Side-chain replacements in a minibinder against a sigma-70 family factor

The target was a bacterial sigma-70 family RNA polymerase sigma factor.

Target sequence: MLVRRWTPKMTAHAWRLLGEREPARDAVQESWTQALRGLARLKEDRAFAVWILRIVTRQCAAHIKLRQRDRALAEREAREPRETGAGSRAELAPDQARVREALASLPPAQSAAIALFYLQDMTIAEVAVALDVPAGTVKTRLMHAREKLRAFLEGEIDERS

Starting binder sequence: MSRAEEIVEAFVEKYGLSPAKIFLNVLSELKPLFSKKERIEIVEKFMEYMEDGLPASEALLKALEEVLEER

Predicted complex (target, then binder):
């Protein structure tokens, strides 16, 4: 069924954008609440994928705005260690954690464009529909995201041999 | 088979043709074979080729070929 089939992809998308599992779960639940009002109008196909991930992306943007307001509160209320604690997620997926960290450090519009294009395998045209912007804007966001991602990766010290 | 083709085949055998898995794993999987600067260059070229419309495995192959030729 649609919920069982798509909830994992929506959750992975939200987690890449938000960096935390609980906010990602909340964004997906809210997306399904919104989607149920429109679901009868869409058949399951490529248009559905673009539509549902647009909703998830919007919910993630709302959570990012709330997180930005919560930073002042977080400075006064001792943090949950597992949200900011180094090492709690350094278990066994360092490359996925690294990409998620890089995405979270980008401006939200750029992060969403790169995730939809590279991680959800959307075309430029599909990303444009999902983000409600012209295709030229998507190309510019991808270019800027690529430049910033290169800078982040180059900031790592080459310690190897 | 070229060296770049061997690398792509090994990558595809481990991760499949998934663009997401290729993108997520390029840096770590190429670590034994390429310097950090080379891996960053491979990723940047890979992204540019995908934006030009190439499938992920072909984009990776071209990026690897170019970096190997620069050696």
């Amino acid at each position: 069924m649609l919920v069982r089939r798509w909830t994992p992809k929506m959750t992975a998308h939200a987690w890449r954008l938000l960096g935390e599992r609980e906010p990602a779960r909340d964004a997906v639940q809210e997306s399904w609440t919104q989607a149920l009002r429109g679901l009868a109008r869409l058949k399951e196909d490529r248009a559905f994928a673009v539509w549902i991930l647009r909703i998830v992306t919007r919910q993630c943007a709302a959570h990012i705005k709330l997180r930005q307001r919560d930073r002042a509160l977080a400075e006064r209320e001792a943090r949950e260690p597992r949200e900011t604690g180094a090492g709690s997620r350094a278990e066994l997926a360092p490359d996925q954690a690294r990409v998620r960290e890089a995405l979270a450090s980008l401006p939200p519009a750029q992060s969403a464009a790169i995730a939809l294009f590279y991680l959800q395998d959307m075309t430029i045209a599909e990303v444009a529909v999902a983000l409600d912007v012209p295709a030229g804007t998507v190309k510019t966001r991808l270019m800027h995201a690529r430049e910033k991602l290169r800078a982040f990766l180059e900031g790592e010290i080459d310690e190897r041999s | 088979m070229s060296r770049a083709e061997e690398i792509v085949e090994a990558f595809v055998e481990k991760y499949g043709l998934s663009p997401a898995k290729i993108f997520l794993n390029v840096l770590s999987e190429l670590k034994p074979l390429f310097s950090k600067k080379e891996r960053i260059e491979i990723v940047e070229k890979f992204m540019e080729y995908m934006e030009d419309g190439l499938p992920a495995s072909e984009a990776l192959l071209k990026a690897l070929e170019e970096v190997l030729e620069e050696r």

All structures and binding changes described here came from a prediction model and its scoring of the interface, and none was measured experimentally.

1. The first variant changed binder S to H at position 28 in helix 2 and M to D at position 50 in helix 3. S28 had rested against target D95, and M50 against target Y118. It ranked lower than its parent, the starting design, and could not be placed reliably. A carboxylate may have been a poor neighbour for the Y118 ring.

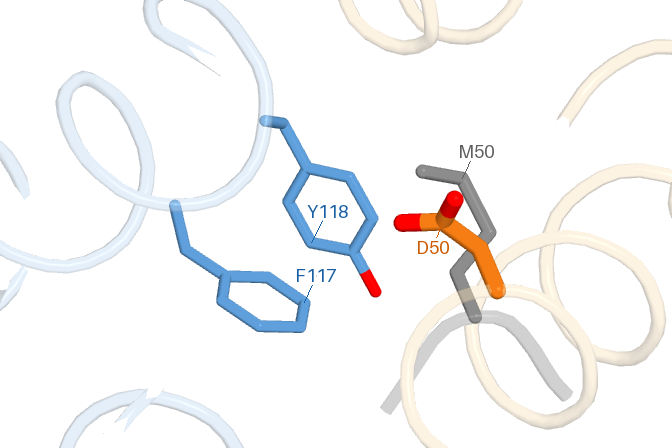
M to D at binder position 50 near target F117 and Y118, with old side chains gray, new ones orange and target residues blue in all close-ups. In every panel, a dashed line is a polar contact in that particular model; the text follows the consensus of the predictions, so the two can differ.

2. S to M at position 28 was paired with E to Y at position 48 in helix 3, where glutamate had formed a salt bridge with target R146. The pair was predicted to be deleterious. The binding mode became uncertain, perhaps through the lost charge pair or crowding near D95.

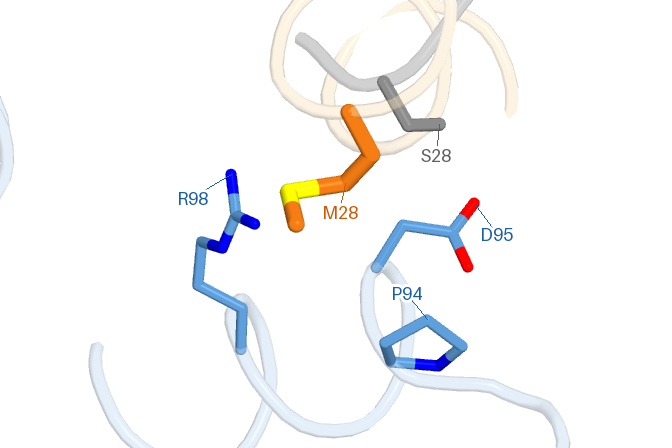
S to M at binder position 28, overlaid on the parent's pose near target P94, D95 and R98.

3. The replacements were A to V at position 20 (helix 2), beside target L119, and K to H at position 36 (helix 3), where lysine had hydrogen-bonded to the backbone of target L153 and E156. The variant was inferior by the score, with no dependable placement. Histidine may have lacked lysine's reach.

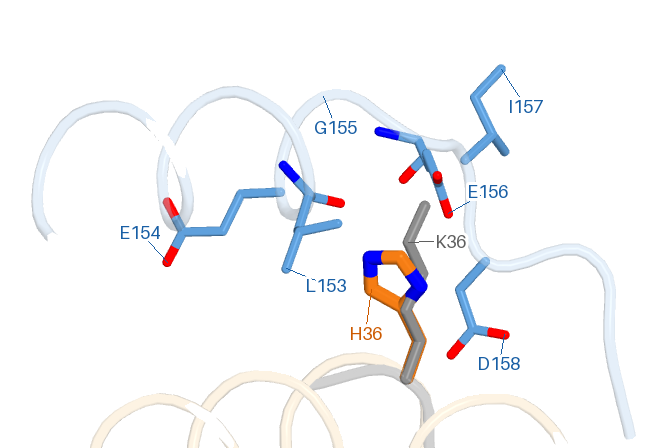
K to H at binder position 36, overlaid on the parent's pose near target residues L153 through D158.

4. L to Y at position 27 (helix 2) came with M to I at position 47 (helix 3). L27 had touched target L153, while M47 lay against Y118 and R146, its backbone hydrogen-bonded to Y118. This ranked lower and gave no trustworthy complex. Branched isoleucine may have fitted less well than flexible methionine.

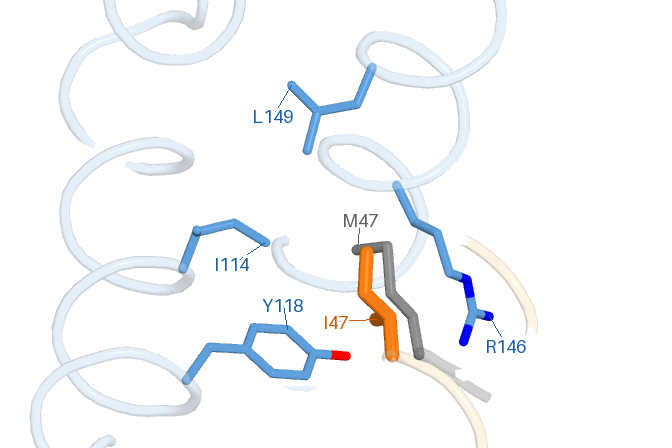
M to I at binder position 47, with target I114, Y118, R146 and L149.

5. P to N at position 19 in helix 2 and M to Y at position 50 altered the residues touching target D121 and Y118, respectively. The combination was predicted to be damaging. No reliable pose emerged to explain why.

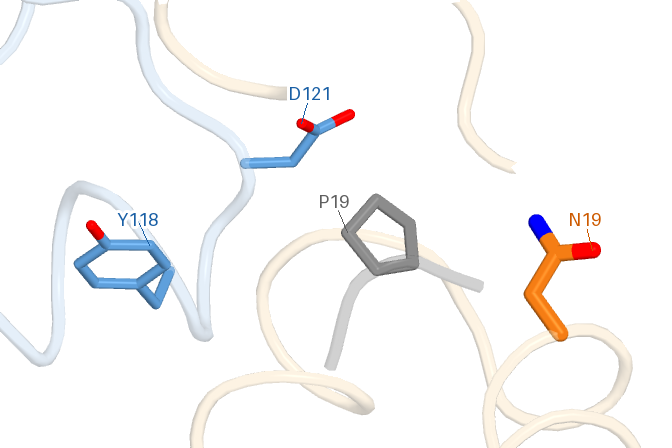
P to N at binder position 19, overlaid on the parent's pose near target Y118 and D121.

6. Helix 2 received F to L at position 23 and K to M at position 31. F23 had nestled against target V99, Y118 and L119, whereas K31 had no lasting contact. The variant ranked lower and its docking was uncertain. Leucine probably covered that hydrophobic patch less fully.

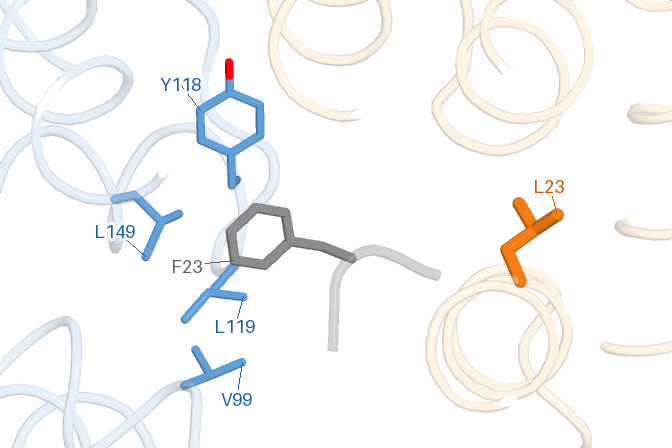
F to L at binder position 23, overlaid on the parent's pose near target V99, Y118, L119 and L149.

7. In helix 3, I to M at position 40 accompanied E to Q at position 51. I40 had met target R150, L153 and E154. E51 had lain against F117 and L142, hydrogen-bonded to Y118 and paired with R146. The result was inferior by the score and lacked a credible pose. Glutamine cannot form a salt bridge, which may have contributed.

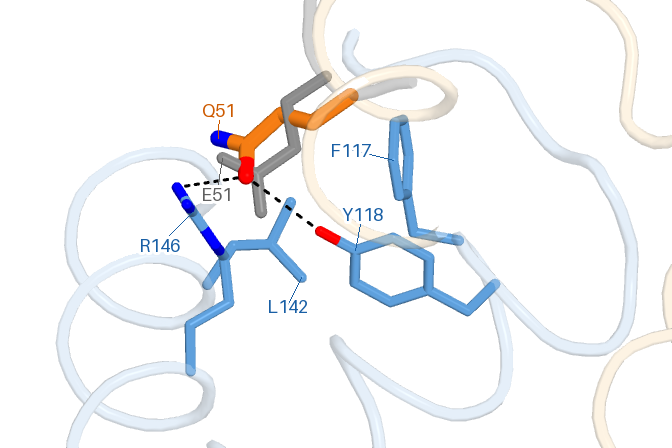
E to Q at binder position 51, with target F117, Y118, L142 and R146.

8. A to S at position 20 and F to E at position 23 changed the residues sharing target L119. Together they were predicted to be deleterious, and the complex was poorly defined. The likelier cause was placing a charge against the greasy V99 and L119 side chains.

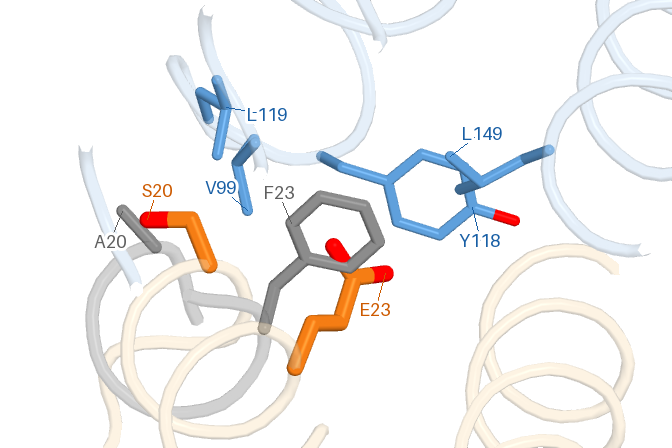
F to E at binder position 23 and A to S at position 20, overlaid on the parent's pose near target V99, Y118, L119 and L149.

9. F to W at position 23 was combined with L to W at position 24, whose leucine had touched target Q96, V99 and L119. The variant ranked lower, without a convincing placement. Adjacent indole rings may have been too bulky for the patch.

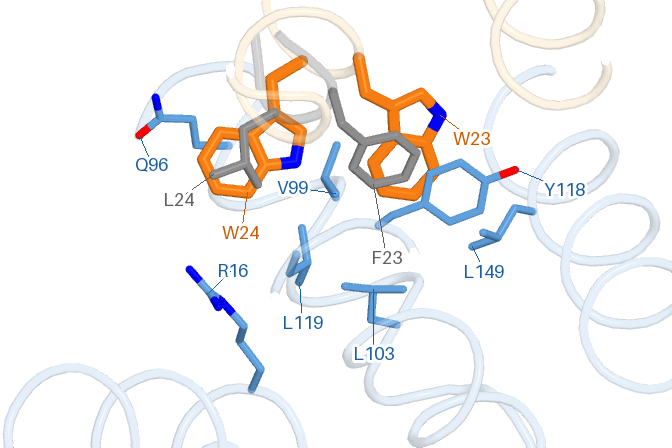
F to W at binder position 23 and L to W at position 24, with target residues including Q96, V99, Y118 and L119.

10. A to F at position 20 and F to L at position 23 moved the aromatic ring a turn along helix 2, where both old residues had met target L119. This was predicted to be damaging, and the pose was unreliable. A ring at 20 apparently could not stand in for one at 23.

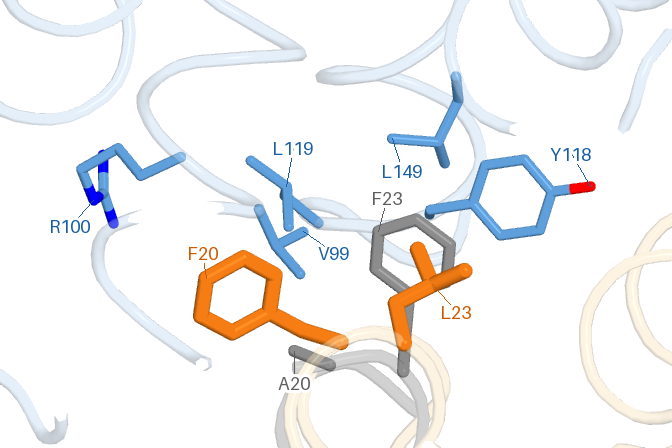
A to F at binder position 20 and F to L at position 23, with target V99, R100, Y118, L119 and L149.

11. A to S at position 20, beside target L119, was paired with E to M at position 44 in helix 3, where glutamate had touched target R146 and formed a salt bridge with R150. The variant ranked far higher and became the parent. S20 kept the L119 contact and made a backbone hydrogen bond to D121, while M44 lay against L149 and R150. Binder E41 took over the R150 salt bridge and S28 hydrogen-bonded to D95, although L24 lost Q96 and I40 lost R150. Methionine plausibly suited the nonpolar surface at L149 better than a charge did, but neither replacement was tested alone.

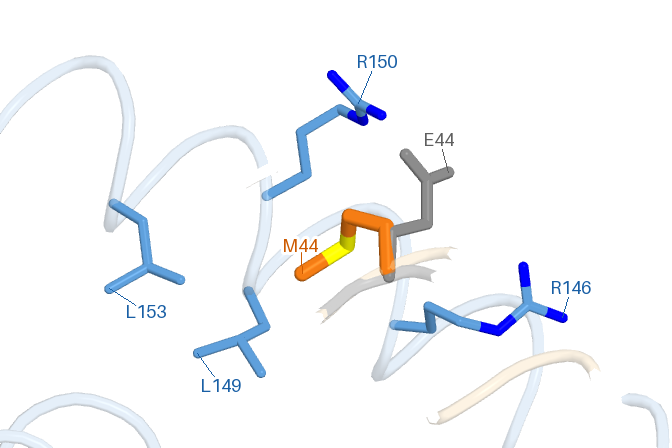
E to M at binder position 44, with target R146, L149, R150 and L153.

12. Helix 2 next received L to I at position 24 and N to H at position 25. L24 had contacted target V99 and L119, and N25 had only grazed D95. The pair was predicted to be beneficial and was carried forward as the new parent. I24 added contacts with D95 and Q96, H25 hydrogen-bonded to D95, and binder L27 settled against R98. Both closer packing and the polar bond may have helped.

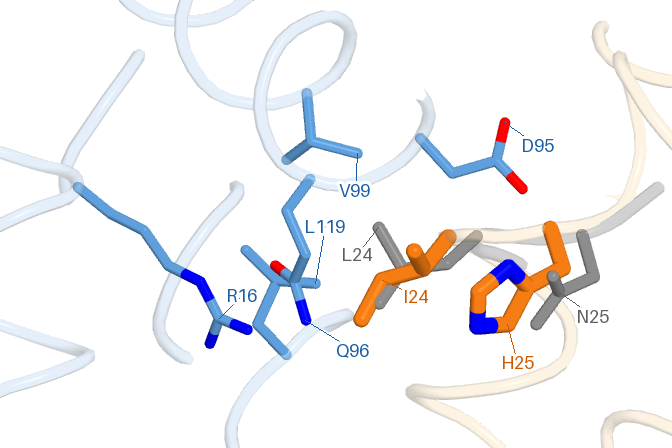
L to I at binder position 24 and N to H at position 25, with target R16, D95, Q96, V99 and L119.

13. The replacements were L to M at position 27, which lay against target R98, and K to M at position 36, which by now only brushed L153 and E156. They were predicted to be neutral, so the parent stayed. M27 scarcely reached R98 and M36 met I157, suggesting peripheral contacts that could be traded.

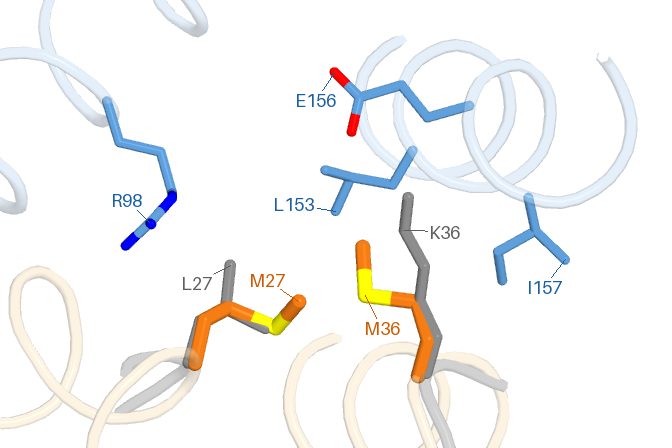
K to M at binder position 36 and L to M at position 27, with target R98, L153, E156 and I157.

14. L to A at position 27 shortened the side chain facing target R98, and E to L at position 41 in helix 3 replaced the salt-bridge partner of R150. The variant ranked level with the parent and was not kept. A27 only skimmed R98, L41 found no stable partner, and binder V43 gained contact with L153. Neither original interaction seemed essential.

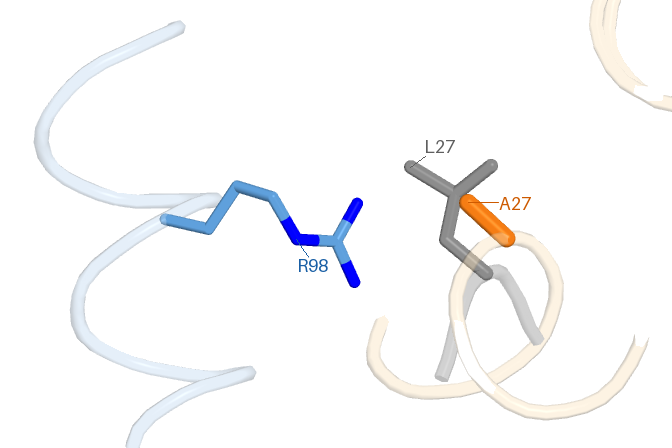
L to A at binder position 27, with target R98.

15. P to N at position 19, next to target D121, came with E to V at position 41, the partner of R150. This was predicted to be tolerated, leaving the parent in place. N19 lightly touched Y118 and D121, and V41 made no persistent contact. The R150 salt bridge again looked dispensable.

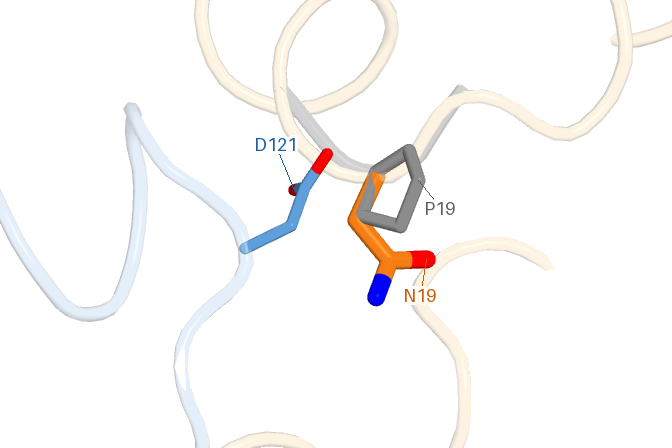
P to N at binder position 19, with target D121.

16. M to V at position 44 was joined by E to R at position 51. M44 had covered target L149 and R150, and E51 had bonded to Y118 and R146. The variant was far inferior by the score and could not be docked with confidence. Arginine would be expected to repel R146, and valine may have fallen short of L149.

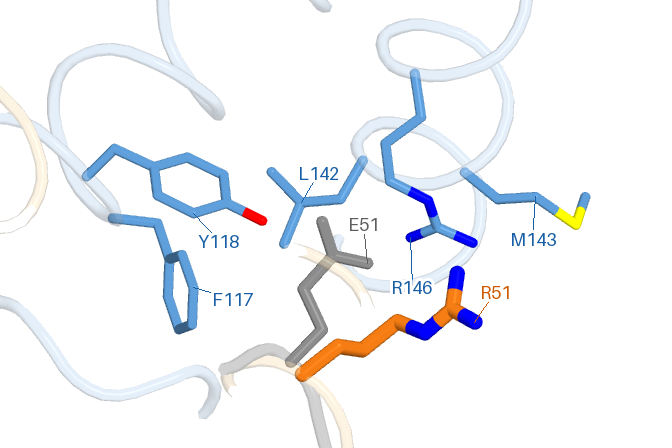
E to R at binder position 51, overlaid on the parent's pose near target F117, Y118, L142, M143 and R146.

17. Helix 3 received K to E at position 37, which had no regular contact, and I to Q at position 40, which had rested on target L153 and E154. The variant ranked far lower. Q40 retained only E154 and E37 stayed unengaged. Binder K36 gained a salt bridge with D158, while E51 lost its packing against R146. Losing nonpolar contact with L153 was a likely cost, although the added negative charge could also have mattered.

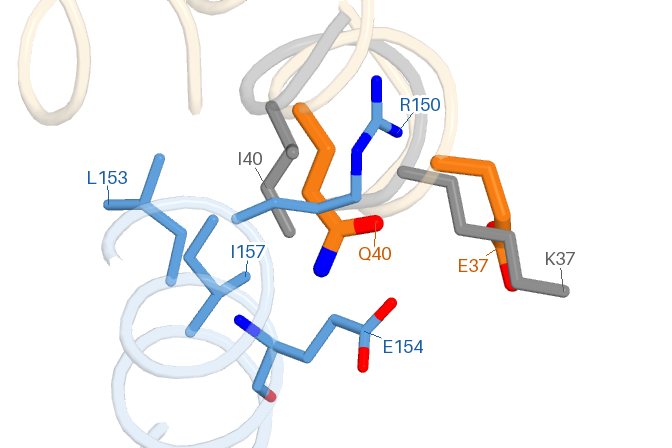
I to Q at binder position 40 and K to E at position 37, with target R150, L153, E154 and I157.

18. K to F at position 37, still without a partner, accompanied M to Y at position 50, which now touched target F117 and Y118. The pair was predicted to be neutral and was not adopted. F37 stayed free, while Y50 kept methionine's contacts. Since the replacements at 19 and 50 in variant 5 had each now been tolerated, the starting interface may simply have been more fragile.

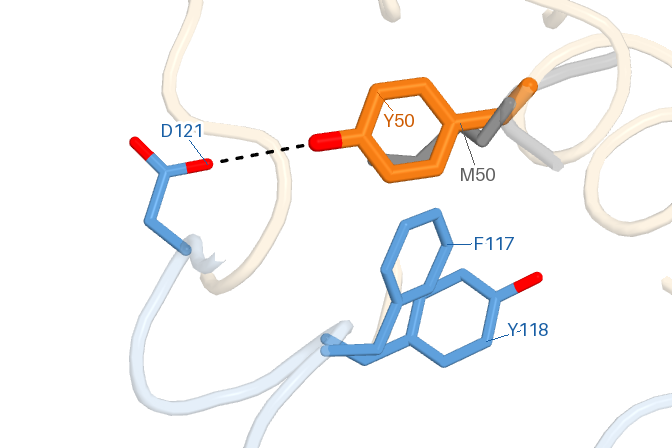
M to Y at binder position 50, with target F117, Y118 and D121.

19. P to A at position 19, beside target D121, was combined with E to L at position 51, the partner of Y118 and R146. The variant was predicted to be severely damaging, with no reliable pose. Because position 19 had accepted asparagine on this parent, suspicion fell on leucine, which could make neither of glutamate's polar bonds.

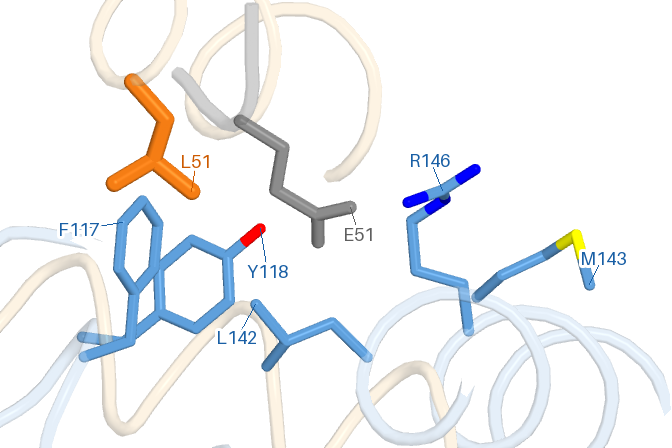
E to L at binder position 51, overlaid on the parent's pose near target F117, Y118, L142, M143 and R146.

The best design was variant 12, carrying S20, I24, H25 and M44. It ranked far higher than the start and had a confidently predicted interface.

Final binder sequence: MSRAEEIVEAFVEKYGLSPSKIFIHVLSELKPLFSKKERIEIVMKFMEYMEDGLPASEALLKALEEVLEER

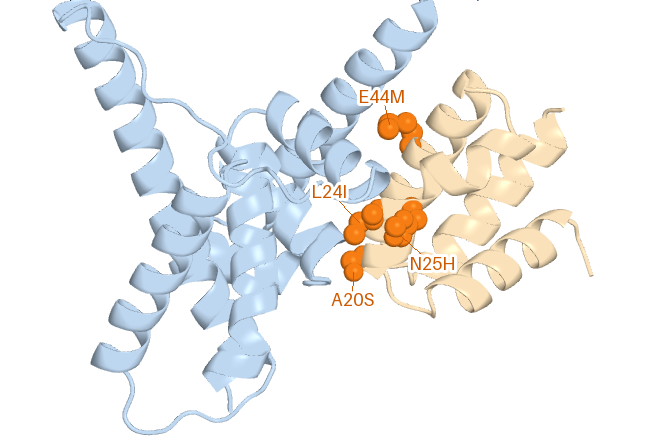
The final complex, with the target pale blue, the binder pale orange and side chains that differ from the start as orange spheres.

For this target, the predictions favored nonpolar contacts from both binder helices, flanked by specific polar bonds. In helix 2, that meant a small residue at 20 beside target L119, phenylalanine at 23 against I114, Y118 and L119, and isoleucine at 24 against V99, with H25 and S28 hydrogen-bonding to D95. In helix 3, they favored isoleucine at 40 against target L153, methionines at 44 and 47 against L149, methionine or tyrosine at 50 beside F117 and Y118, and glutamate at 51 bonded to Y118 and R146. Binder positions 19, 27, 36 and 41 allowed some change in the improved design.

The predictions disfavored removing the charge at 51, placing acids at 23 or 50, making 40 polar, and adding bulk at 20, 23, 24 or 28. Every variant carried two replacements, so these preferences for individual positions remained inferences.